Engineer: The target is the CHAT domain-containing protein from Streptomyces coeruleorubidus.

Target sequence: MGLAAPARSKPRLPGTRAELQYAAELYGPDSSTAYDDEATNAFLLKELPRATHLYLGCHGRIRYDTPDNASLLLAEGEELSLTRIRRLTAHDTRLVVVAACVTGAMNLFWQPEETPAPALGFMHAGAAGVLATLWPIPDAPTVLFVFRFYELLTTDPRQDPARALARTQQWMRTLTRTGARRYVAERPALKARRGSGLLRGSEQQAPGRPTRPVRQPLRSRLIRPYAGPEYWAGFVLQGC

Starting minibinder: HFDDEYIRAIYEKARKVLRKRYKKISKQFEEDWEKGQVSEATREEFIKFMNAMAIFLENNPEYIIDDEDFWDRF

Folding the sequences together gives this model.
Amino acid sequence: MGLAAPARSKPRLPGTRAELQYAAELYGPDSSTAYDDEATNAFLLKELPRATHLYLGCHGRIRYDTPDNASLLLAEGEELSLTRIRRLTAHDTRLVVVAACVTGAMNLFWQPEETPAPALGFMHAGAAGVLATLWPIPDAPTVLFVFRFYELLTTDPRQDPARALARTQQWMRTLTRTGARRYVAERPALKARRGSGLLRGSEQQAPGRPTRPVRQPLRSRLIRPYAGPEYWAGFVLQGC
Amino acid sequence: HFDDEYIRAIYEKARKVLRKRYKKISKQFEEDWEKGQVSEATREEFIKFMNAMAIFLENNPEYIIDDEDFWDRF
């Protein structure tokens, strides 16, 4: 069983490291993991043929000048292009999780009518299912989503990804601010890795330009900060 | 060629369009979800919106508000 945590582009994705560490703890000591400079194409090629599960937490790159118009960013200077993904061997892989966290600089998709291209590539490589995102989701809510997803997946006797996804989506939609703080406080891996300020709440001063008068709250987000579909509806499962 | 005020006015108009569109489509998505089924048309519209939003933010990073209050401030 193998997991890969790709190295960074800038800015770093602290959530991806925490997600992989947590997933590796839940799957047990037989997990293969690679972080940062170790998250190479060579590691992926070596471990994937024997893996029942793959986690990829990374940035994506969009290229507008080639037919192979997207890639995942691995160890520094390394890319995993969509063409290369299709040539992988994943015949024993039941689930691939592509946790591409969003900064303003990352975009894994350009044409929204298409299925997520990494999902199609991994399924062509032989994976039974792929969990991916349809749009960029901020790092903070993504960490909560992925932690809960793996928790529900690994404690399910059937290990059914579709059931875990649906339960995670409903949980995320109804998660209160107090509930989120409790969830983190009860999980050392989350508590130790809260570098983004997600769990402290944001004290961001309104910047001059984006501080234009807010017309109205779209929902009561003071109680349920992630109720909006932008935080949970973008996670989709292809195959199974 | 274009001064800062002209460019700012273009982006501000686009922001207002995006905010109005978000209000409409998020409401429709949540209503459909509460009924137990999000239609394909509603899902596709939301996907198109979120991708347009990502493009806007990539080109206008000063509009990025990385917290749960984003839609209240955007």
């Amino acid at each position: 069983m193998g997991l890969a945590a790709p190295a960074r582009s800038k800015p770093r994705l602290p959530g991806t490291r925490a997600e992989l560490q947590y997933a590796a703890e839940l799957y047990g000591p037989d997990s293969s993991t690679a972080y940062d400079d170790e998250a190479t194409n060579a590691f992926l090629l070596k471990e994937l043929p024997r893996a029942t599960h793959l986690y990829l937490g990374c940035h994506g790159r969009i290229r507008y000048d080639t037919p192979d118009n997207a890639s995942l960013l691995l160890a520094e200077g390394e890319e995993l292009s969509l063409t290369r993904i299709r040539r992988l061997t994943a015949h024993d892989t039941r689930l691939v999780v592509v946790a591409a966290c969003v900064t303003g600089a990352m975009n894994l998709f350009w044409q929204p009518e298409e299925t997520p291209a990494p999902a199609l590539g991994f399924m062509h490589a032989g994976a039974a299912g792929v969990l991916a995102t349809l749009w960029p989701i901020p790092d903070a809510p993504t960490v909560l989503f992925v932690f809960r997803f793996y928790e529900l997946l690994t404690t399910d006797p059937r290990q059914d990804p579709a059931r875990a996804l649906a339960r995670t989506q409903q949980w995320m939609r109804t998660l209160t601010r107090t509930g989120a703080r409790r969830y983190v406080a009860e999980r050392p891996a989350l508590k130790a890795r809260r570098g983004s300020g997600l769990l402290r709440g944001s004290e961001q001063q309104a910047p001059g330009r984006p501080t234009r008068p807010v017309r109205q709250p779209l929902r009561s987000r003071l109680i349920r900060p992630y109720a909006g579909p932008e935080y949970w509806a973008g996670f989709v499962l292809q195959g199974c | 060629h274009f001064d800062d005020e002209y460019i700012r006015a273009i982006y501000e108009k686009a922001r207002k369009v995006l905010r109005k569109r978000y209000k409409k489509i998020s409401k429709q998505f949540e209503e459909d979800w509460e009924k137990g089924q999000v239609s394909e048309a509603t899902r596709e519209e939301f996907i198109k919106f979120m991708n347009a939003m990502a493009i806007f933010l990539e080109n206008n990073p000063e509009y990025i508000i990385d917290d749960e209050d984003f839609w209240d401030r955007f």

Analyst: All structures and effects on binding here come from computational prediction, not laboratory measurement.

Engineer: What do binder mutations E34R in helix 1 and Y63H in a loop do?

Analyst: Predicted affinity falls. E34 forms a salt bridge with target R173 and Y63 rests against target R212, but neither replacement holds a contact. An arginine facing R173 plausibly brings repulsion, though the binder also moves and loses polar links elsewhere.

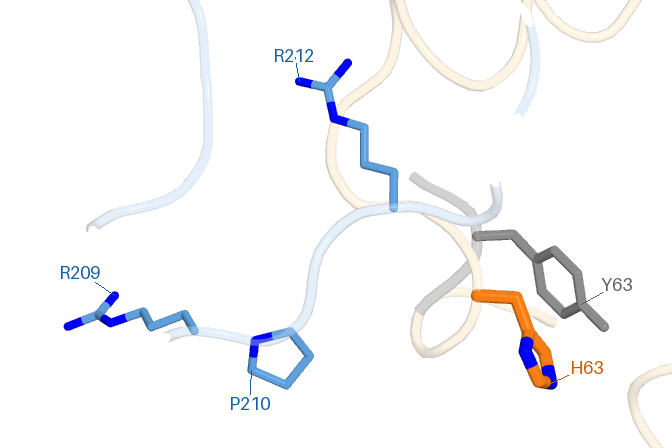
Y63H near target R209, P210 and R212, with the old side chain gray, the new one orange and target residues blue. Dashes in these pictures mark polar contacts in a single prediction; the text counts only contacts that most of the models share.

Engineer: How about W33F in helix 1 with the loop mutation W71Y?

Analyst: The predicted effect is negative. F33 still meets target R173 and W232, while Y71 keeps target E230 and adds contacts, including a hydrogen bond to the target's P136 backbone. These contacts don't explain the decline.

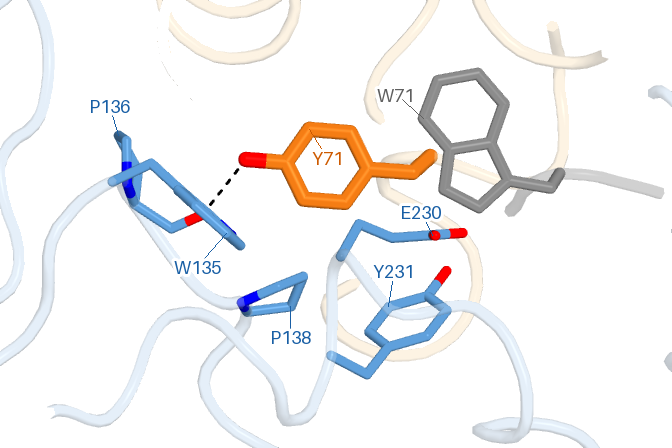
W71Y near target P136, E230 and Y231, with the old binder overlaid on the new pose.

Engineer: And the loop mutations I64L and D72S?

Analyst: They are predicted to impair binding. Position 64 makes no stable contact either way. D72 lies against target P217, whereas serine only grazes target R215 and Y231. The binder's E68 also loses its salt bridge to target R177, which may contribute.

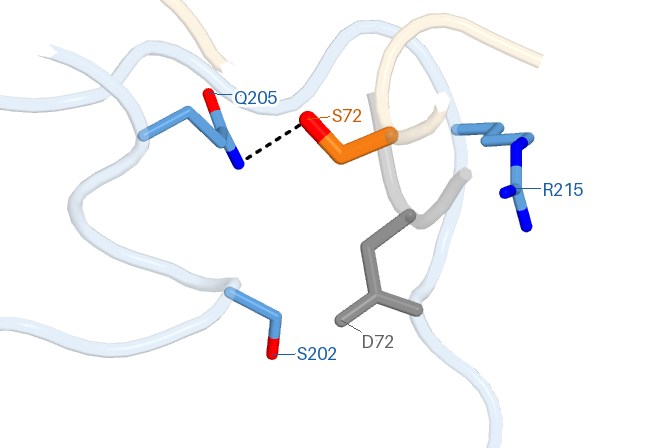
D72S near target S202, Q205 and R215, with the old binder overlaid on the new pose.

Engineer: What happens with K23M and E34Y, both in helix 1?

Analyst: Predicted affinity falls sharply, and the binder cannot be placed reliably. Methionine removes a positive charge near target R215, which looks harmless, but tyrosine cannot replace E34's salt bridge to target R173. As in step 1, losing that acid may matter.

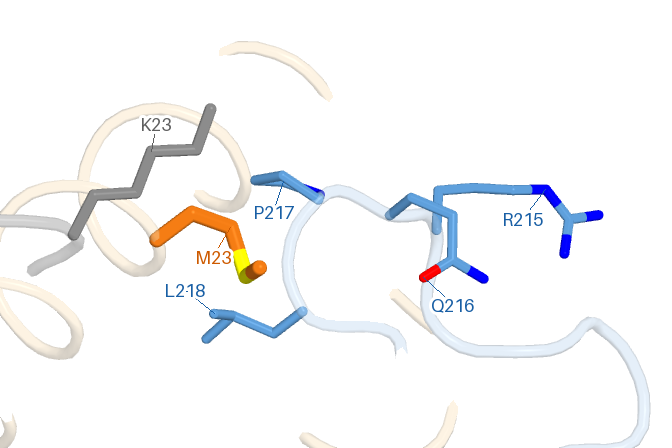
K23M near target R215, Q216, P217 and L218.

Engineer: Step 5 combines M50L in helix 2 with E68L in the loop.

Analyst: That is predicted to be strongly deleterious, leaving no trustworthy arrangement. Flexible M50 fits against target W135 and E230, where branched leucine may sit poorly. Leucine also lacks the charge that pairs E68 with target R177.

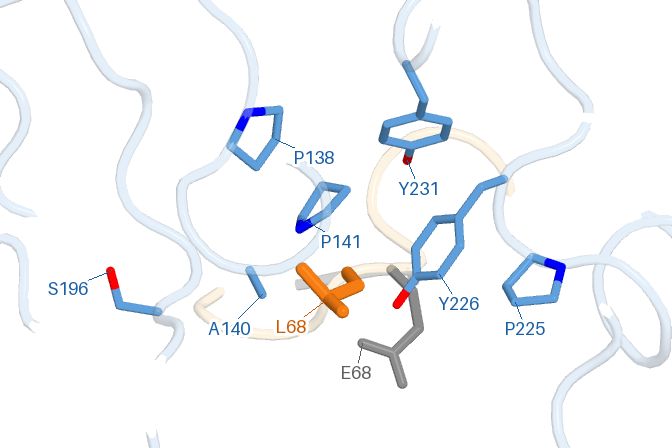
E68L near target P138, A140, P141 and Y231.

Engineer: What about N51Q and A54Y in helix 2?

Analyst: Predicted affinity rises, making this the baseline. Y54 meets target P136 as alanine does, and its ring probably covers more of the proline. Q51, like asparagine, only brushes the target. The binder resettles, with its W33 gaining a hydrogen bond to target Q170, so neither mutation earns sole credit.

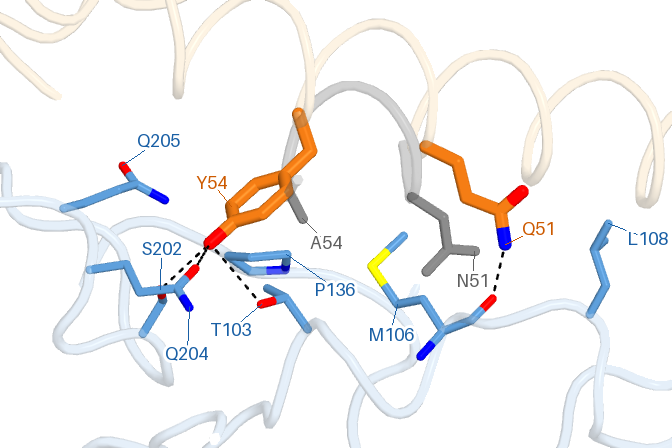
A54Y and N51Q near target M106, L108 and P136.

Engineer: On that baseline, what do W33F and Y63F give?

Analyst: They are expected to reduce affinity. Both remove a hydrogen-bonding group. F33 stays among the same neighbors but loses the bond to target Q170, while F63 gives up both the bond and the packing with target R212.

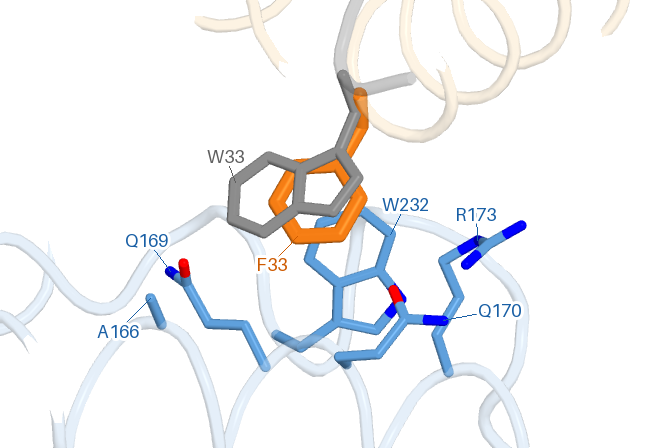
W33F near target Q169, Q170, R173 and W232.

Engineer: How do R19I in helix 1 and I65V in the loop fare?

Analyst: They are predicted to be neutral, so the baseline stays. R19's glancing touch on target L218 and I65's contact with target P210 both disappear, suggesting that neither contributes much here.

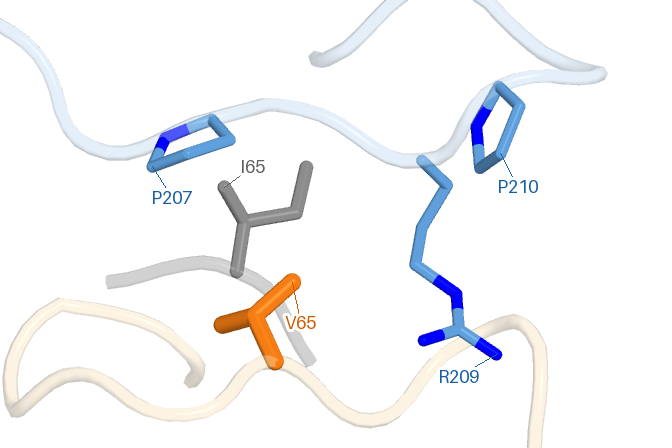
I65V near target P207, R209 and P210.

Engineer: And D67L with W71Y, both in the loop?

Analyst: Predicted affinity is essentially unchanged, and neither is kept. D67 hardly reaches the target, while leucine settles against its nonpolar P136, I137 and P138. Y71 again bonds to the P136 backbone. Losses elsewhere, including binder D69's salt bridge to target R177, may offset these gains.

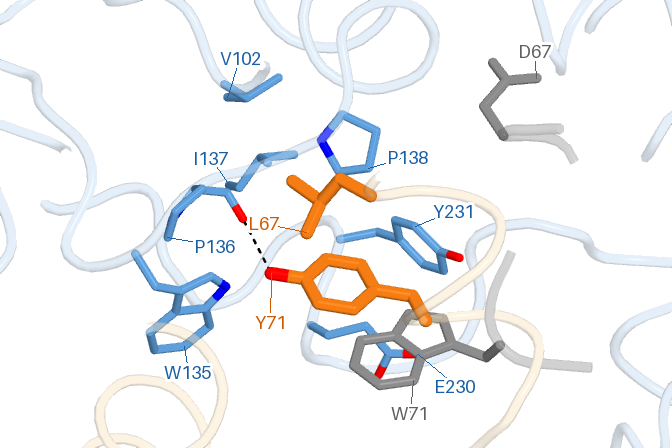
W71Y and D67L near target P136, I137, P138 and E230.

Engineer: Step 10 has F46W and Y54L in helix 2.

Analyst: The predicted effect is strongly negative, with no credible placement. F46 nestles against target W135, P229 and E230, where tryptophan may be too bulky. Leucine also removes the ring beside target P136, so either could be responsible.

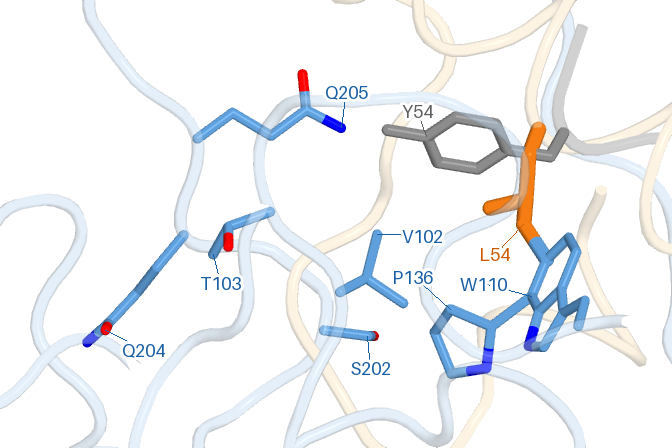
Y54L near target V102, T103 and P136.

Engineer: What follows from F29L in helix 1 and I64S in the loop?

Analyst: They are expected to enhance affinity greatly, and become the baseline. L29 keeps phenylalanine's hydrophobic contacts with target P229, W232 and A233, while position 64 remains peripheral. The binder repositions, its R19 bonding to the target's Q216 backbone and its R43 reaching target L134. Smaller leucine may allow better seating, but the mutations' effects cannot be separated.

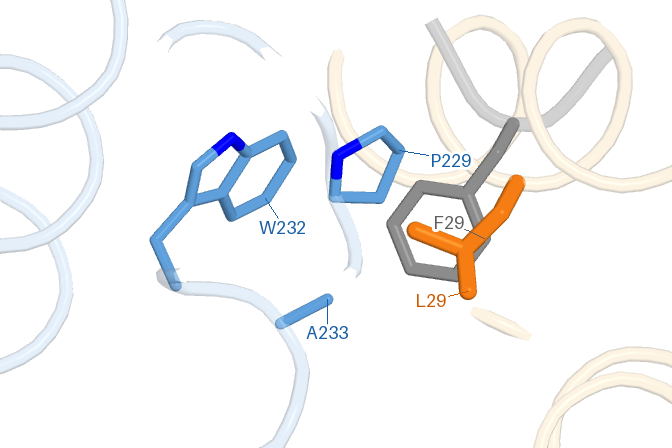
F29L near target P229, W232 and A233.

Engineer: From there, what about M50N with Y63F?

Analyst: Predicted affinity falls steeply, and the complex becomes uncertain. Short, polar asparagine seems ill suited to replace methionine against target W135, and phenylalanine lacks the hydroxyl for bonding to target R212.

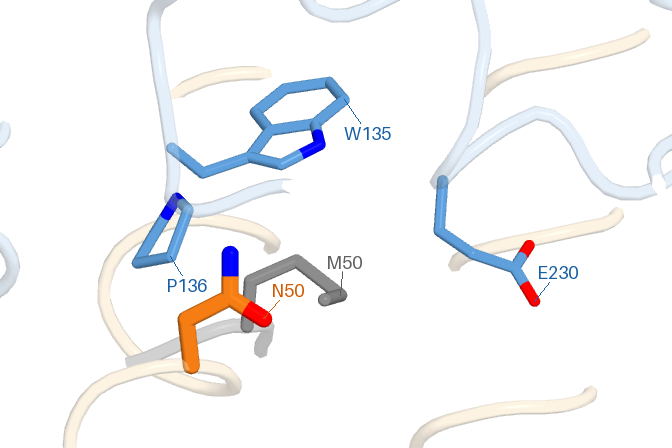
M50N near target W135, P136 and E230.

Engineer: And M50N with E68D?

Analyst: This is predicted to impair binding severely, again without a dependable structure. Aspartate keeps E68's charge but may not reach target R177. The recurring loss of methionine against target W135 makes position 50 the likelier cause, though it never changes alone.

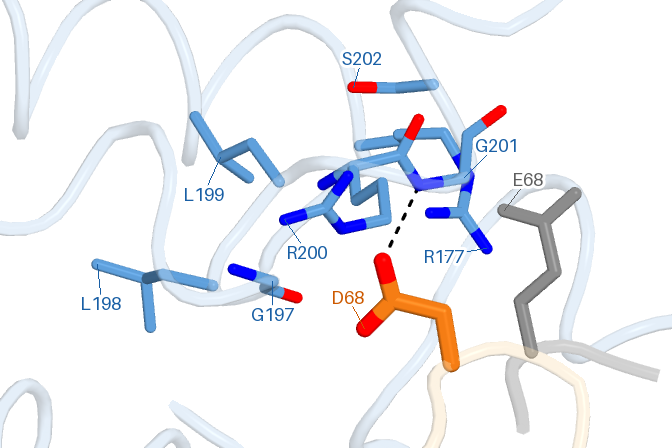
E68D near target R177, R200 and G201.

Engineer: What do I47A in helix 2 and D67L do?

Analyst: The pair is predicted to be deleterious. Alanine still meets target L134 and W135, but offers less hydrophobic surface than isoleucine. Unlike in step 9, D67 now has a salt bridge to lose, with target R209, and leucine lies against target E230 instead.

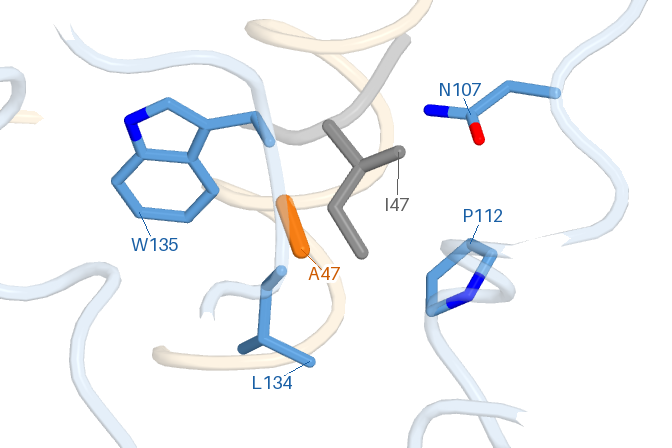
I47A near target P112, L134 and W135.

Engineer: Step 15 pairs the loop mutations W71Y and R73Q.

Analyst: Predicted affinity falls. Tyrosine stays beside target E230 but loses tryptophan's hydrogen bond to it and its contacts with target L218 and R221. Shorter glutamine holds target R215 but lets go of R212 and V214. The larger side chains seem to anchor this loop better.

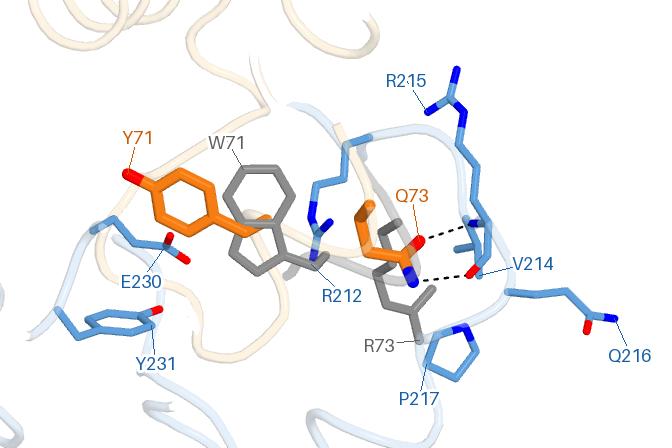
R73Q and W71Y near target R212, V214, R215 and E230.

Engineer: How about R8E in helix 1 with Y63F?

Analyst: A large reduction in affinity is expected. Position 8 has no lasting target contact in either form. F63 still rests against target R212 but cannot hydrogen-bond to it, and binder R73 loses its packing there. That suggests the hydroxyl matters, although the charge reversal could act indirectly.

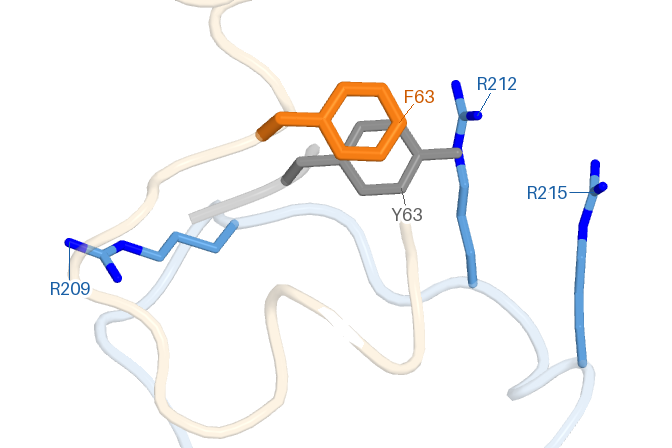
Y63F near target R209, R212 and R215.

Engineer: And E30D in helix 1 with R43L in helix 2?

Analyst: The predicted effect is neutral, so the baseline stands. Position 30 trades contact with target P229 for salt bridges to target R173 and R219. L43 keeps target L134 and adds W135, while binder I65 leaves target P138. The new contacts bring no evident net gain.

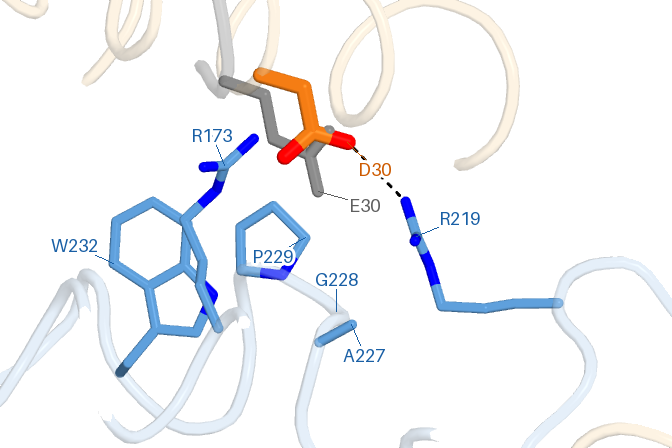
E30D near target R173, R219 and P229.

Engineer: Which design comes out best overall?

Analyst: The one from step 11, carrying F29L, N51Q, A54Y and I64S. Its modelled interface is confident, and it is predicted to bind far better than the start.

Final sequence: HFDDEYIRAIYEKARKVLRKRYKKISKQLEEDWEKGQVSEATREEFIKFMQAMYIFLENNPEYSIDDEDFWDRF

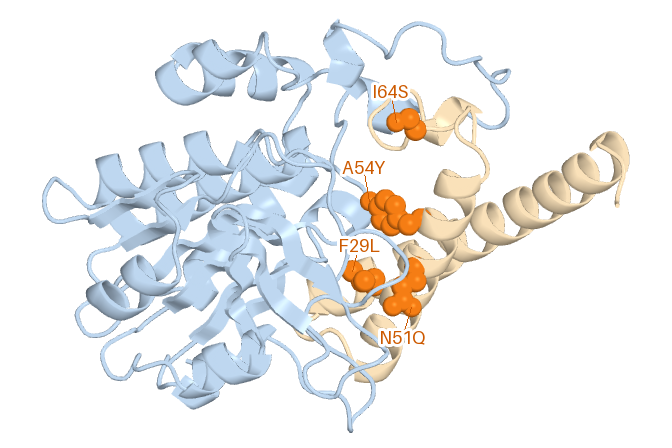
The final complex, with the target pale blue, the binder pale orange and side chains that differ from the start as orange spheres.

Engineer: What does this target want from a binder?

Analyst: The predictions favor a fitted hydrophobic core, though paired mutations make each assignment an inference. Binder L29 and W33 cover target W232, while F46, I47 and M50 gather around target W135. Y54 lays a ring against target P136 and bonds to its backbone.

Around that core, they favor acids facing the target's arginines: E34 at R173, D67 at R209 and E68 at R177. In the binder's loop, Y63 offers a hydroxyl to target R212, W71 bonds to target E230, and R73 reaches along target R212 to R215.

They disfavor replacing M50, enlarging F46, shrinking W33 or I47, and removing those acids or Y63's hydroxyl. Extra contacts alone do not reliably raise predicted affinity.